Mutations in an antibody Fv modelled against Rickettsia prowazekii RP756

The target was the uncharacterized protein RP756 from Rickettsia prowazekii.

Target sequence: MPIVTVTLNNKSFQLYCNNGDEEKVLSLADKLNDKIAEIKLSSPTASFDLLLVMASLNAQAEIAILTEKLYKNGFQNNNHEEEKFAETLTTIASYLENLARKMEK

Starting Fv, with VH and VL each numbered sequentially: VH: QVQLVQSGAEVKKPGSSVKVSCKASGGAFSSYAYSWVRQAPGQGLEYLGWINVSDGETKYNEKFKGRVTITADKSTSTAYMELSSLRSEDTAVYYCARGHAGSGSYFLNLPYWGQGTMVTVSS VL: DVVMTQSPLSLPVTLGQPASISCRSSQSIVDDDDDNVLYWFQQRPGQSPRRLIYKASVRLEGVPDRFSGSGSGTDFTLKISRVEAEDVGVYYCMQIFNDIATFGQGTKLEIK

The predicted pose of the binder on its target:
């Protein structure tokens, strides 16, 4: 399994991923890093742990909004696409929760 | 949404210098490396060099060594490329591009590009 | 410096037909992890370049599966299984093995 090094709030983390998922993980990490920087502007004294919690809650709120839009717009294409999208988001949430747990140690 | 917005077109005389700016918005500027690539009219892409904003490291294509300088200003989230001793063959569109944050083989994988800046060198 | 050589430089193709673009490096661009540090870019007319493929063969998200890359070491190929009108543009291979990127000359794909 390949390893990618991501940077969040100027801290480096090595993550395992499936072969071929390296760019997806890096792109998601960049978005998270940029979101953390945005949150830090309004919460400059927040610890990294708190920044990560706030960014994770923001991600969950965005998932809820996007899911609502999909149902309201009559998005009823195949269940495979919905399952794949949901699996990707669940994988990201699991990475973030595991990361937050490691930061507490 | 990261966006790279470059400075406007420039017309320069041979022997002068040009400094093109690339302002990054919507992101953590100091986490990234920024590359500069140019394209003469009707020609291919040519890599100039990069700056890693996190540590200030730069590297330049040997073809341009001594004429190109790449810098960054963290306070304005802006990367710069300056090309000196301009010649007519330096007429090109100049692009900035942002890499991924961190180190490793993906450091210079260029996911985000600016709109380009036309630099015309003519007498 | 690593020199990247593309062929052909001009590639007229009939809609719906396959296209194949070759890229050769002057030295091996395989890193210590057995990964080819080779990218394919597409530049549509009037646009900035965009990424298609990394590690010689891995498609970026949003790139249609009609695009595929192959090869290892010094010889690489980009294939488009069924050319569409939106595929018109210039295609570049790029390497970053020595921390300075170099591009091939570009291959202009046109619909004939």
């Amino acid at each position: 399994m390949p390893i990618v090094t991501v940077t969040l709030n100027n801290k480096s983390f090595q993550l395992y991923c499936n072969n071929g998922d390296e760019e997806k993980v890096l792109s998601l990490a960049d978005k998270l890093n940029d979101k953390i920087a945005e949150i830090k502007l309004s919460s400059p004294t927040a610890s990294f742990d708190l920044l990560l919690v706030m960014a994770s809650l923001n991600a969950q709120a965005e998932i809820a909004i996007l899911t609502e839009k999909l149902y309201k717009n009559g998005f009823q294409n195949n269940n495979h696409e919905e399952e794949k999208f949901a699996e990707t988001l669940t994988t990201i949430a699991s990475y973030l929760e595991n990361l937050a747990r490691k930061m507490e140690k | 949404q990261v966006q790279l917005v470059q400075s406007g077109a420039e017309v320069k005389k041979p022997g002068s210098s040009v400094k093109v700016s690339c302002k990054a918005s919507g992101g953590a500027f100091s986490s990234y490396a920024y590359s500069w690539v140019r394209q003469a009219p009707g020609q291919g892409l040519e890599y100039l060099g990069w700056i890693n904003v996190s540590d200030g490291e730069t590297k330049y294509n040997e073809k341009f060594k001594g004429r190109v300088t790449i810098t960054a200003d963290k306070s304005t989230s802006t990367a710069y490329m300056e090309l000196s001793s301009l010649r007519s063959e330096d007429t090109a569109v100049y692009y900035c591009a942002r890499g991924h944050a961190g180190s490793g083989s993906y450091f210079l994988n260029l996911p985000y590009w600016g709109q380009g800046t036309m630099v015309t060198v003519s007498s | 410096d690593v020199v990247m050589t593309q062929s052909p430089l001009s590639l007229p193709v009939t809609l719906g037909q396959p296209a194949s673009i070759s890229c050769r490096s002057s030295q091996s661009i395989v890193d210590d992890d057995d990964d080819n540090v080779l990218y394919w870019f597409q530049q549509r007319p009037g646009q900035s370049p965009r990424r298609l493929i990394y590690k010689a063969s891995v498609r970026l998200e949003g790139v249609p599966d009609r695009f595929s890359g192959s090869g290892s070491g010094t010889d690489f190929t980009l294939k488009i299984s069924r050319v569409e009108a939106e595929d018109v543009g210039v295609y570049y291979c790029m390497q970053i093995f020595n921390d300075i990127a170099t591009f091939g000359q570009g291959t202009k794909l046109e619909i004939k």

Every structure and outcome described here was predicted by computation, and none was measured.

The first variant carried VL V58->F, in CDR-L2, where the valine rested against target G20. On a quick assessment, the mutation was predicted to be neutral for binding. The phenylalanine covered target N19 as well as G20, and VH S103 met target L26, but the added contact apparently counted for little. The starting design remained the reference.

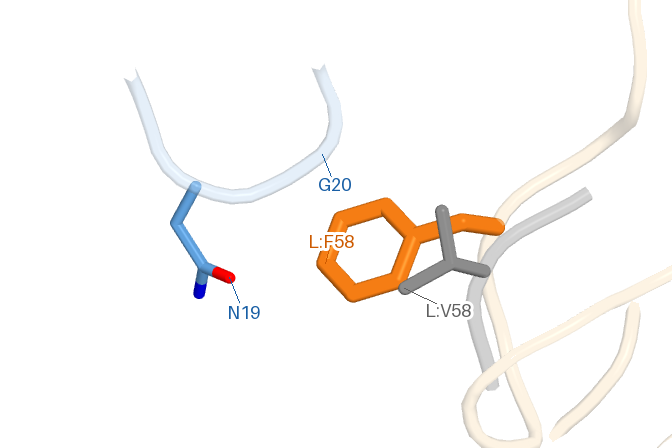
VL V58->F beside target N19 and G20, with the old side chain in gray, the new one in orange and target residues in blue. Dashes in these pictures mark polar contacts in a single prediction; a bond that most other predictions lack is treated as absent in the text.

Next came VH Y32->H + VH S103->L + VL Y54->K. VH Y32 had lain against target D30 and D34, hydrogen bonding to N33, D34 and the D30 backbone, while VH S103 grazed target T5. VL Y54 had hydrogen bonded to target E22 and the backbone of G20 and E23. Judged against the reference, the set conferred greatly diminished predicted binding. The Fv could not be placed reliably. The loss of two well-connected tyrosines was a plausible cause, although no mutation was isolated.

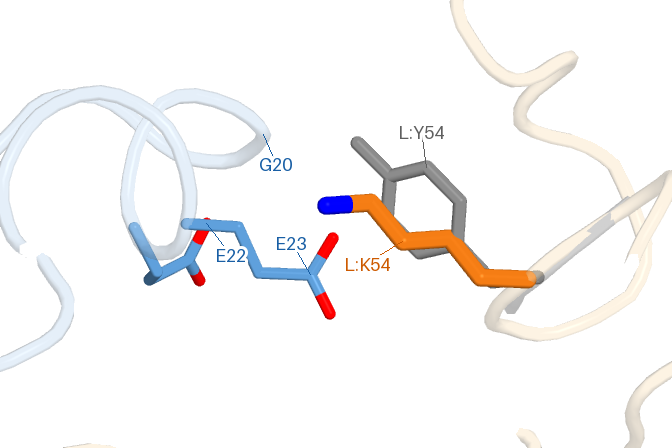
VL Y54->K with target G20, E22 and E23, the old binder overlaid on the new pose.

In VH A28->N + VH S30->D + VL E61->S, the alanine had made a backbone hydrogen bond to target D34, the serine had no lasting contact, and the glutamate had brushed target K24. Compared with the reference, this variant showed a large loss of computed affinity. No dependable binding geometry emerged, and the modest original contacts did not explain so large an effect.

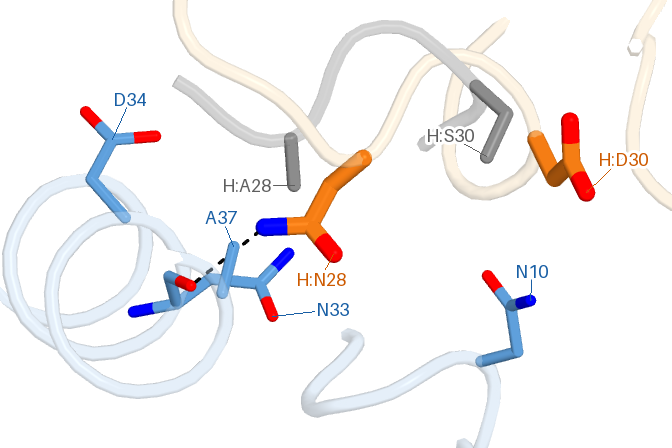
VH A28->N + VH S30->D with target N10, N33, D34 and A37.

The variant VH G27->Y + VH H100->K + VH A101->L altered CDR-H1 and CDR-H3. The glycine had grazed target D34. The histidine had lain against target E23, L26 and D30, hydrogen bonding to both acids, and the alanine backbone had bonded to D30. The mutations were predicted to leave a far poorer binder than the reference, and its placement was uncertain. Lysine may have been unable to bridge the acids as the compact ring did, or the two bulkier residues may have crowded the site.

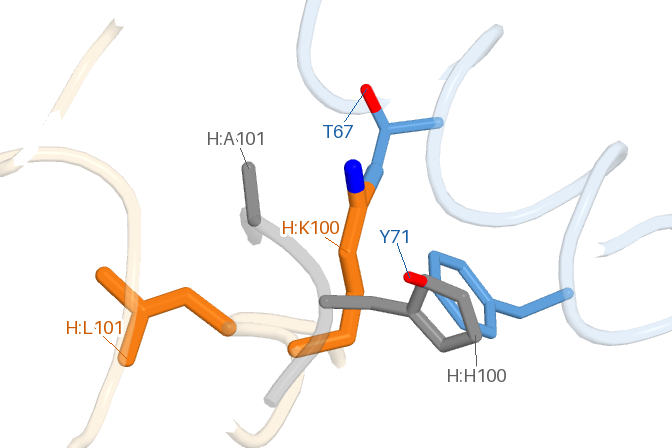
VH H100->K + VH A101->L with target T67 and Y71, the old binder overlaid on the new pose.

VH E57->D + VL V58->F changed a CDR-H2 glutamate with no persistent target contact, along with the valine beside target G20. With this pair, the Fv was expected to bind about as tightly as the reference. The phenylalanine again covered target N19 and G20, while the aspartate found no partner. Shortening an unengaged side chain without changing its charge probably mattered little.

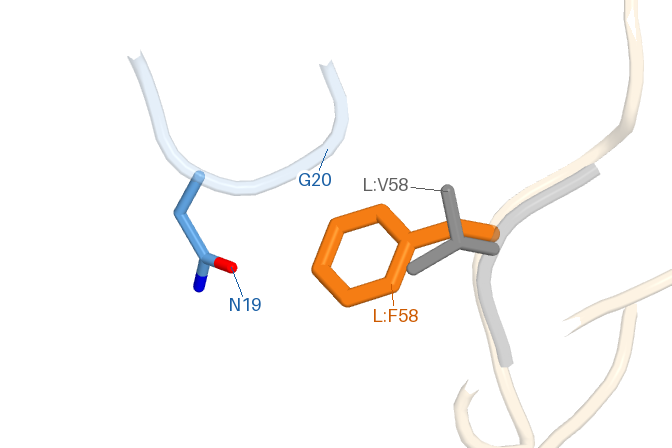
VL V58->F with target N19 and G20.

VL D33->K + VL V58->F paired the same replacement beside target G20 with a charge reversal in CDR-L1, where the aspartate had made no regular contact. On assessment, the pair was predicted to help binding. The lysine only brushed target I3, the phenylalanine covered N19 and G20, and VL Y54 gained contact with G20. Since VL V58->F had been neutral alone, the lysine was the likely contributor, by itself or in combination, perhaps by easing repulsion from the acidic target surface. This variant became the reference.

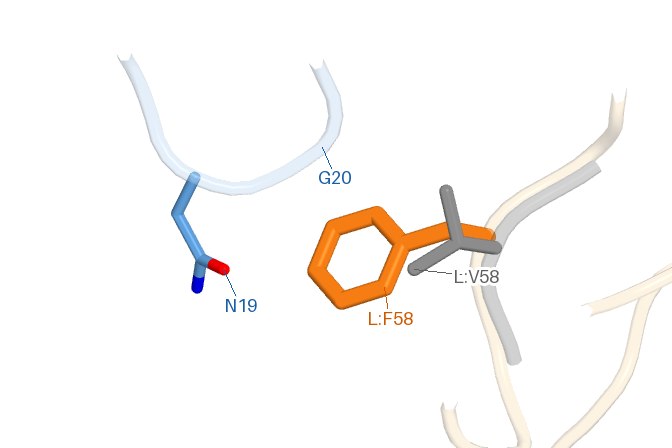
VL V58->F alongside target N19 and G20.

In VH G27->K + VH A28->V + VH Y112->I, the glycine had skimmed target D34, the alanine backbone had bonded to it, and the tyrosine had lightly touched target D30. Judged against the reference, the mutations conferred much weaker modelled binding. The lysine reached target L41 and the valine met D34 and A37, while the isoleucine had no stable partner. However, VH Y32 no longer lay against target D34, and VL D35 came close to the like-charged target E22. The new peripheral contacts may have come at the expense of the central fit.

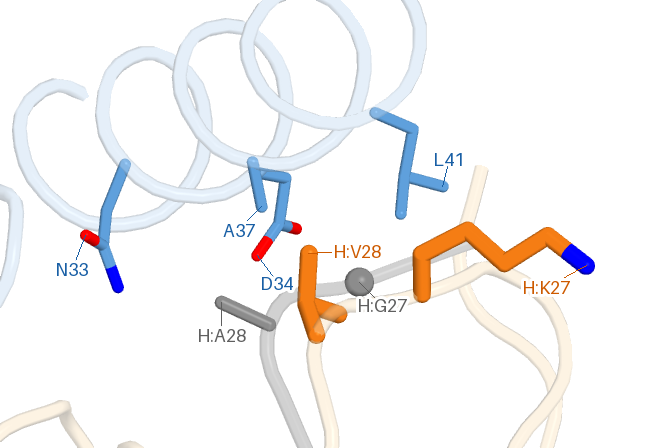
VH A28->V + VH G27->K with target N33, D34, A37 and L41.

VH A28->N + VH A101->S replaced two alanines whose backbones bonded to target D34 and D30, respectively. Compared with the reference, the variant showed a loss of predicted affinity. Both backbone bonds survived, the asparagine met target A37, and the serine added hydrogen bonds to D30 and the T7 backbone. Yet VH Y32 lost its close fit against target D30 and D34, and VL E61 approached another acid, target E87. These costs may have outweighed the added bonds.

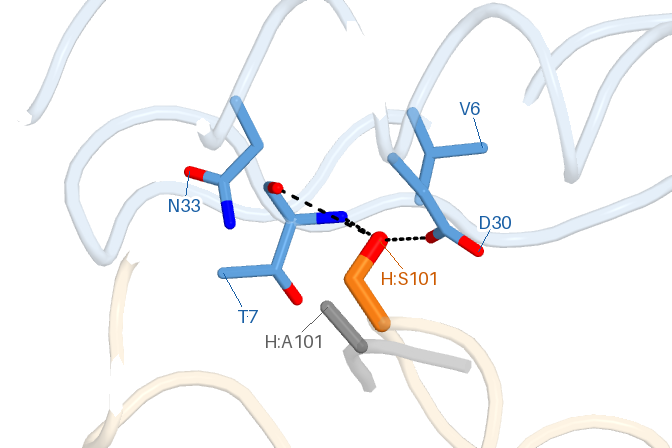
VH A101->S with target V6, T7, D30 and N33.

VL L60->I exchanged a CDR-L2 leucine that leaned on target E23 for its isomer. The mutation was predicted to leave binding essentially unchanged from the reference. Isoleucine kept that contact, as suited a side chain of equal size. In CDR-H3, VH L108 settled against target E22, E23 and L26, while VH Y106 left E22 and L26 and VH N109 lost its bond to E23. These shifts seemed to cancel.

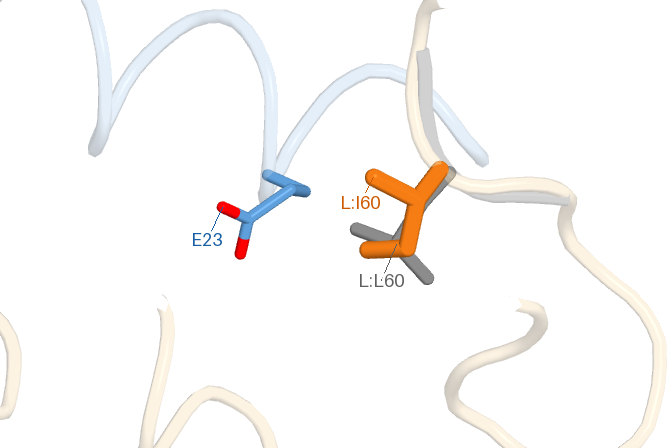
VL L60->I with target E23.

VL D34->G + VL L60->I combined that exchange beside target E23 with removal of a CDR-L1 aspartate that had no consistent contact. With both, the Fv was expected to bind about as tightly as the reference. The glycine stayed unengaged and the isoleucine still met target E23. VL E61 formed a salt bridge with target K24, apparently to little effect, and the reference was retained.

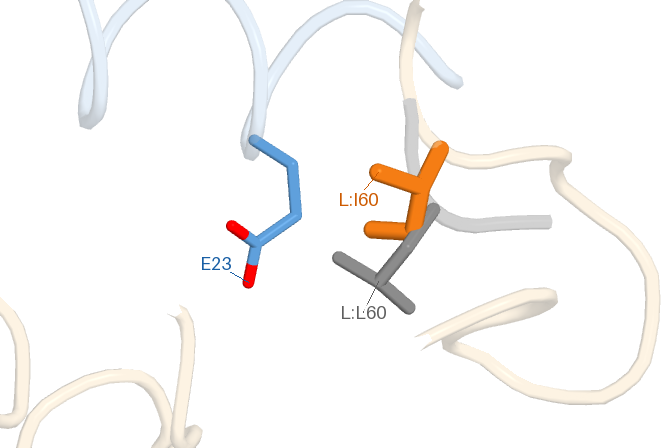
VL L60->I beside target E23.

VH N109->S + VL D34->G + VL L60->I added to that pair a change in CDR-H3, where the asparagine had hydrogen bonded to target E23. The computed assessment was that this set helped binding. Serine kept the bond, VL Y39 added another to target E23, VH Y106 gained contact with E23, and VH H100 reached target S27. Because the VL pair had been neutral, the gain pointed to the serine, at least in this background. Its shorter side chain may have let neighbours close around the glutamate. All three mutations passed into the new reference.

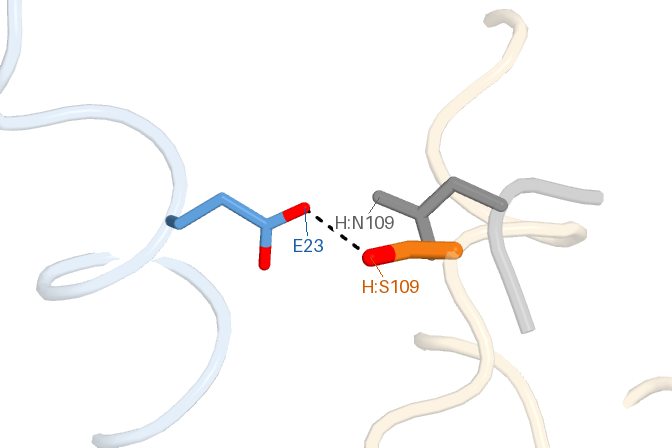
VH N109->S with target E23.

In VH A28->Y + VL Y54->R + VL K55->R, the alanine backbone had bonded to target D34. The framework tyrosine had lain across target G20, E22 and E23, hydrogen bonding to the E22 side chain and the backbone from G20 to E22. The lysine had bonded to target N19 and formed a salt bridge with E22. Judged against the reference, the set conferred sharply diminished predicted binding, with no trustworthy placement of the Fv. Arginine suited an acidic surface in charge but probably could not reproduce the tyrosine's fit, though either other mutation could also have been responsible.

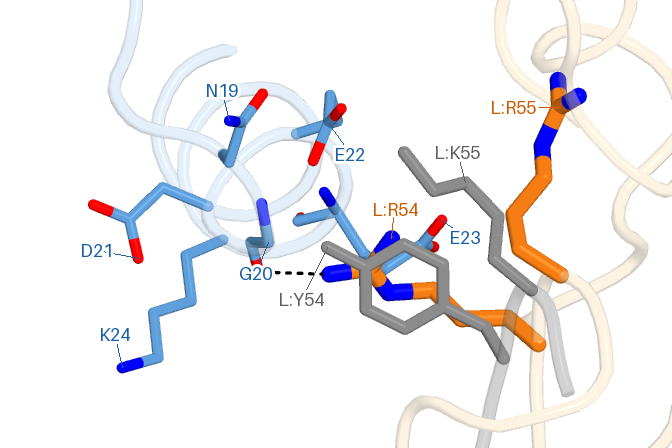
VL Y54->R + VL K55->R with target N19, G20, D21, E22, E23 and K24.

VH F107->R replaced a CDR-H3 phenylalanine that had no sustained contact with the target. Compared with the reference, the variant showed a slight gain in predicted affinity. The arginine was equally unengaged, so contacts did not explain the result, although longer-range attraction to the acidic site was possible. The mutation was carried into the reference.

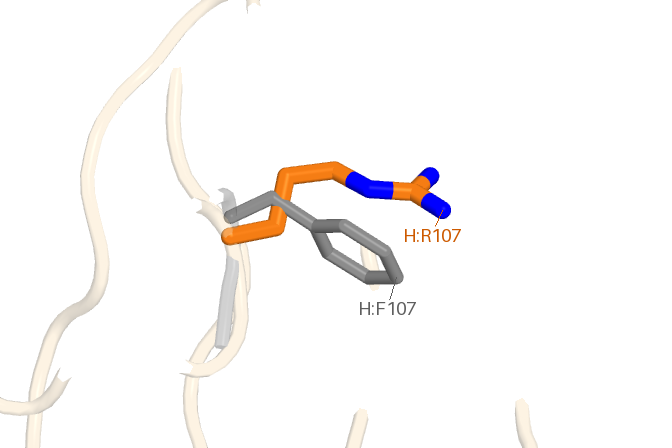
VH F107->R, with no target residue near enough to be shown.

VH A101->S changed only the alanine whose backbone bonded to target D30. It was predicted to leave binding about level with the reference, and was not kept. Serine again added hydrogen bonds to target D30 and the T7 backbone, while the salt bridge from VL E61 to target K24 became a simple contact. The new bonds may merely have repaid the cost of removing water from the hydroxyl. This result cast suspicion on VH A28->N in the earlier pairing, although the background had since changed.

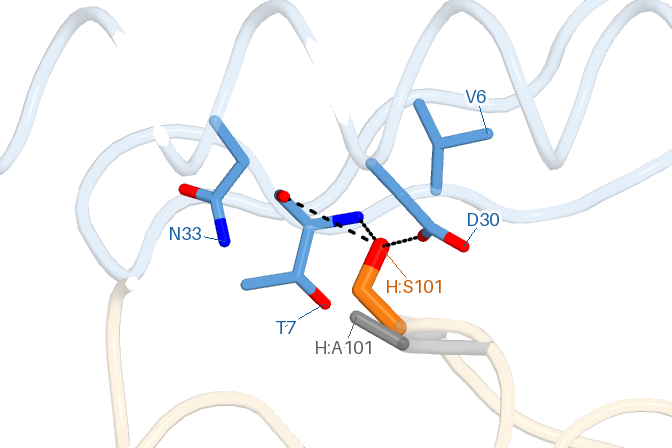
VH A101->S among target V6, T7, D30 and N33.

The best design overall carried VH F107->R + VH N109->S + VL D33->K + VL D34->G + VL V58->F + VL L60->I. It was predicted to bind far better than the starting Fv, and its interface was modelled with confidence.

Final Fv: VH: QVQLVQSGAEVKKPGSSVKVSCKASGGAFSSYAYSWVRQAPGQGLEYLGWINVSDGETKYNEKFKGRVTITADKSTSTAYMELSSLRSEDTAVYYCARGHAGSGSYRLSLPYWGQGTMVTVSS VL: DVVMTQSPLSLPVTLGQPASISCRSSQSIVDDKGDNVLYWFQQRPGQSPRRLIYKASFRIEGVPDRFSGSGSGTDFTLKISRVEAEDVGVYYCMQIFNDIATFGQGTKLEIK

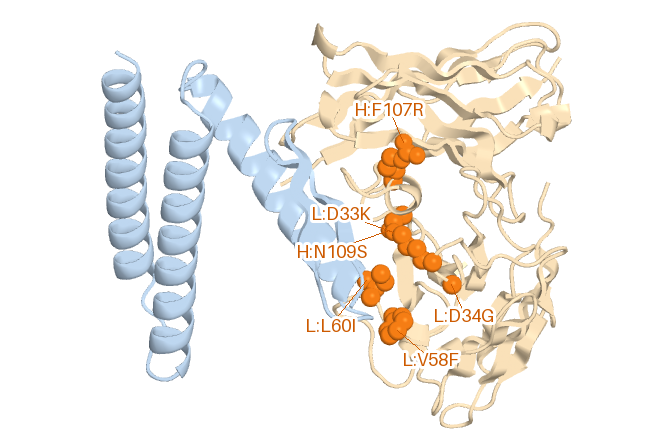
The whole final complex, with the target in pale blue, the binder in pale orange and side chains that differ from the start as orange spheres.

The predictions favored a binder that met this target's acidic helix with hydrogen-bonding rings backed by positive charges. Around target D30, N33 and D34, that meant tyrosine at VH 32, histidine at VH 100 and arginine at VH 98, with small residues at VH 28 and VH 101 supplying backbone bonds. Along target N19 to E22, it meant tyrosine at VL 54 and lysine at VL 55. Target E23 was best accommodated by a short serine at VH 109, together with VL Y39, VL R51, VH Y106 and either leucine or isoleucine at VL 60. Added positive charge at VL 33 and, slightly, at VH 107 also appeared favorable.

The predictions disfavored every variant that enlarged VH A28 or replaced VH Y32, VH H100 or VL Y54, although these mutations always came with others and their separate costs remained unknown. Extra contacts alone gave no assurance of a predicted gain, and variants that added them while loosening the fit of VH Y32 fared worse.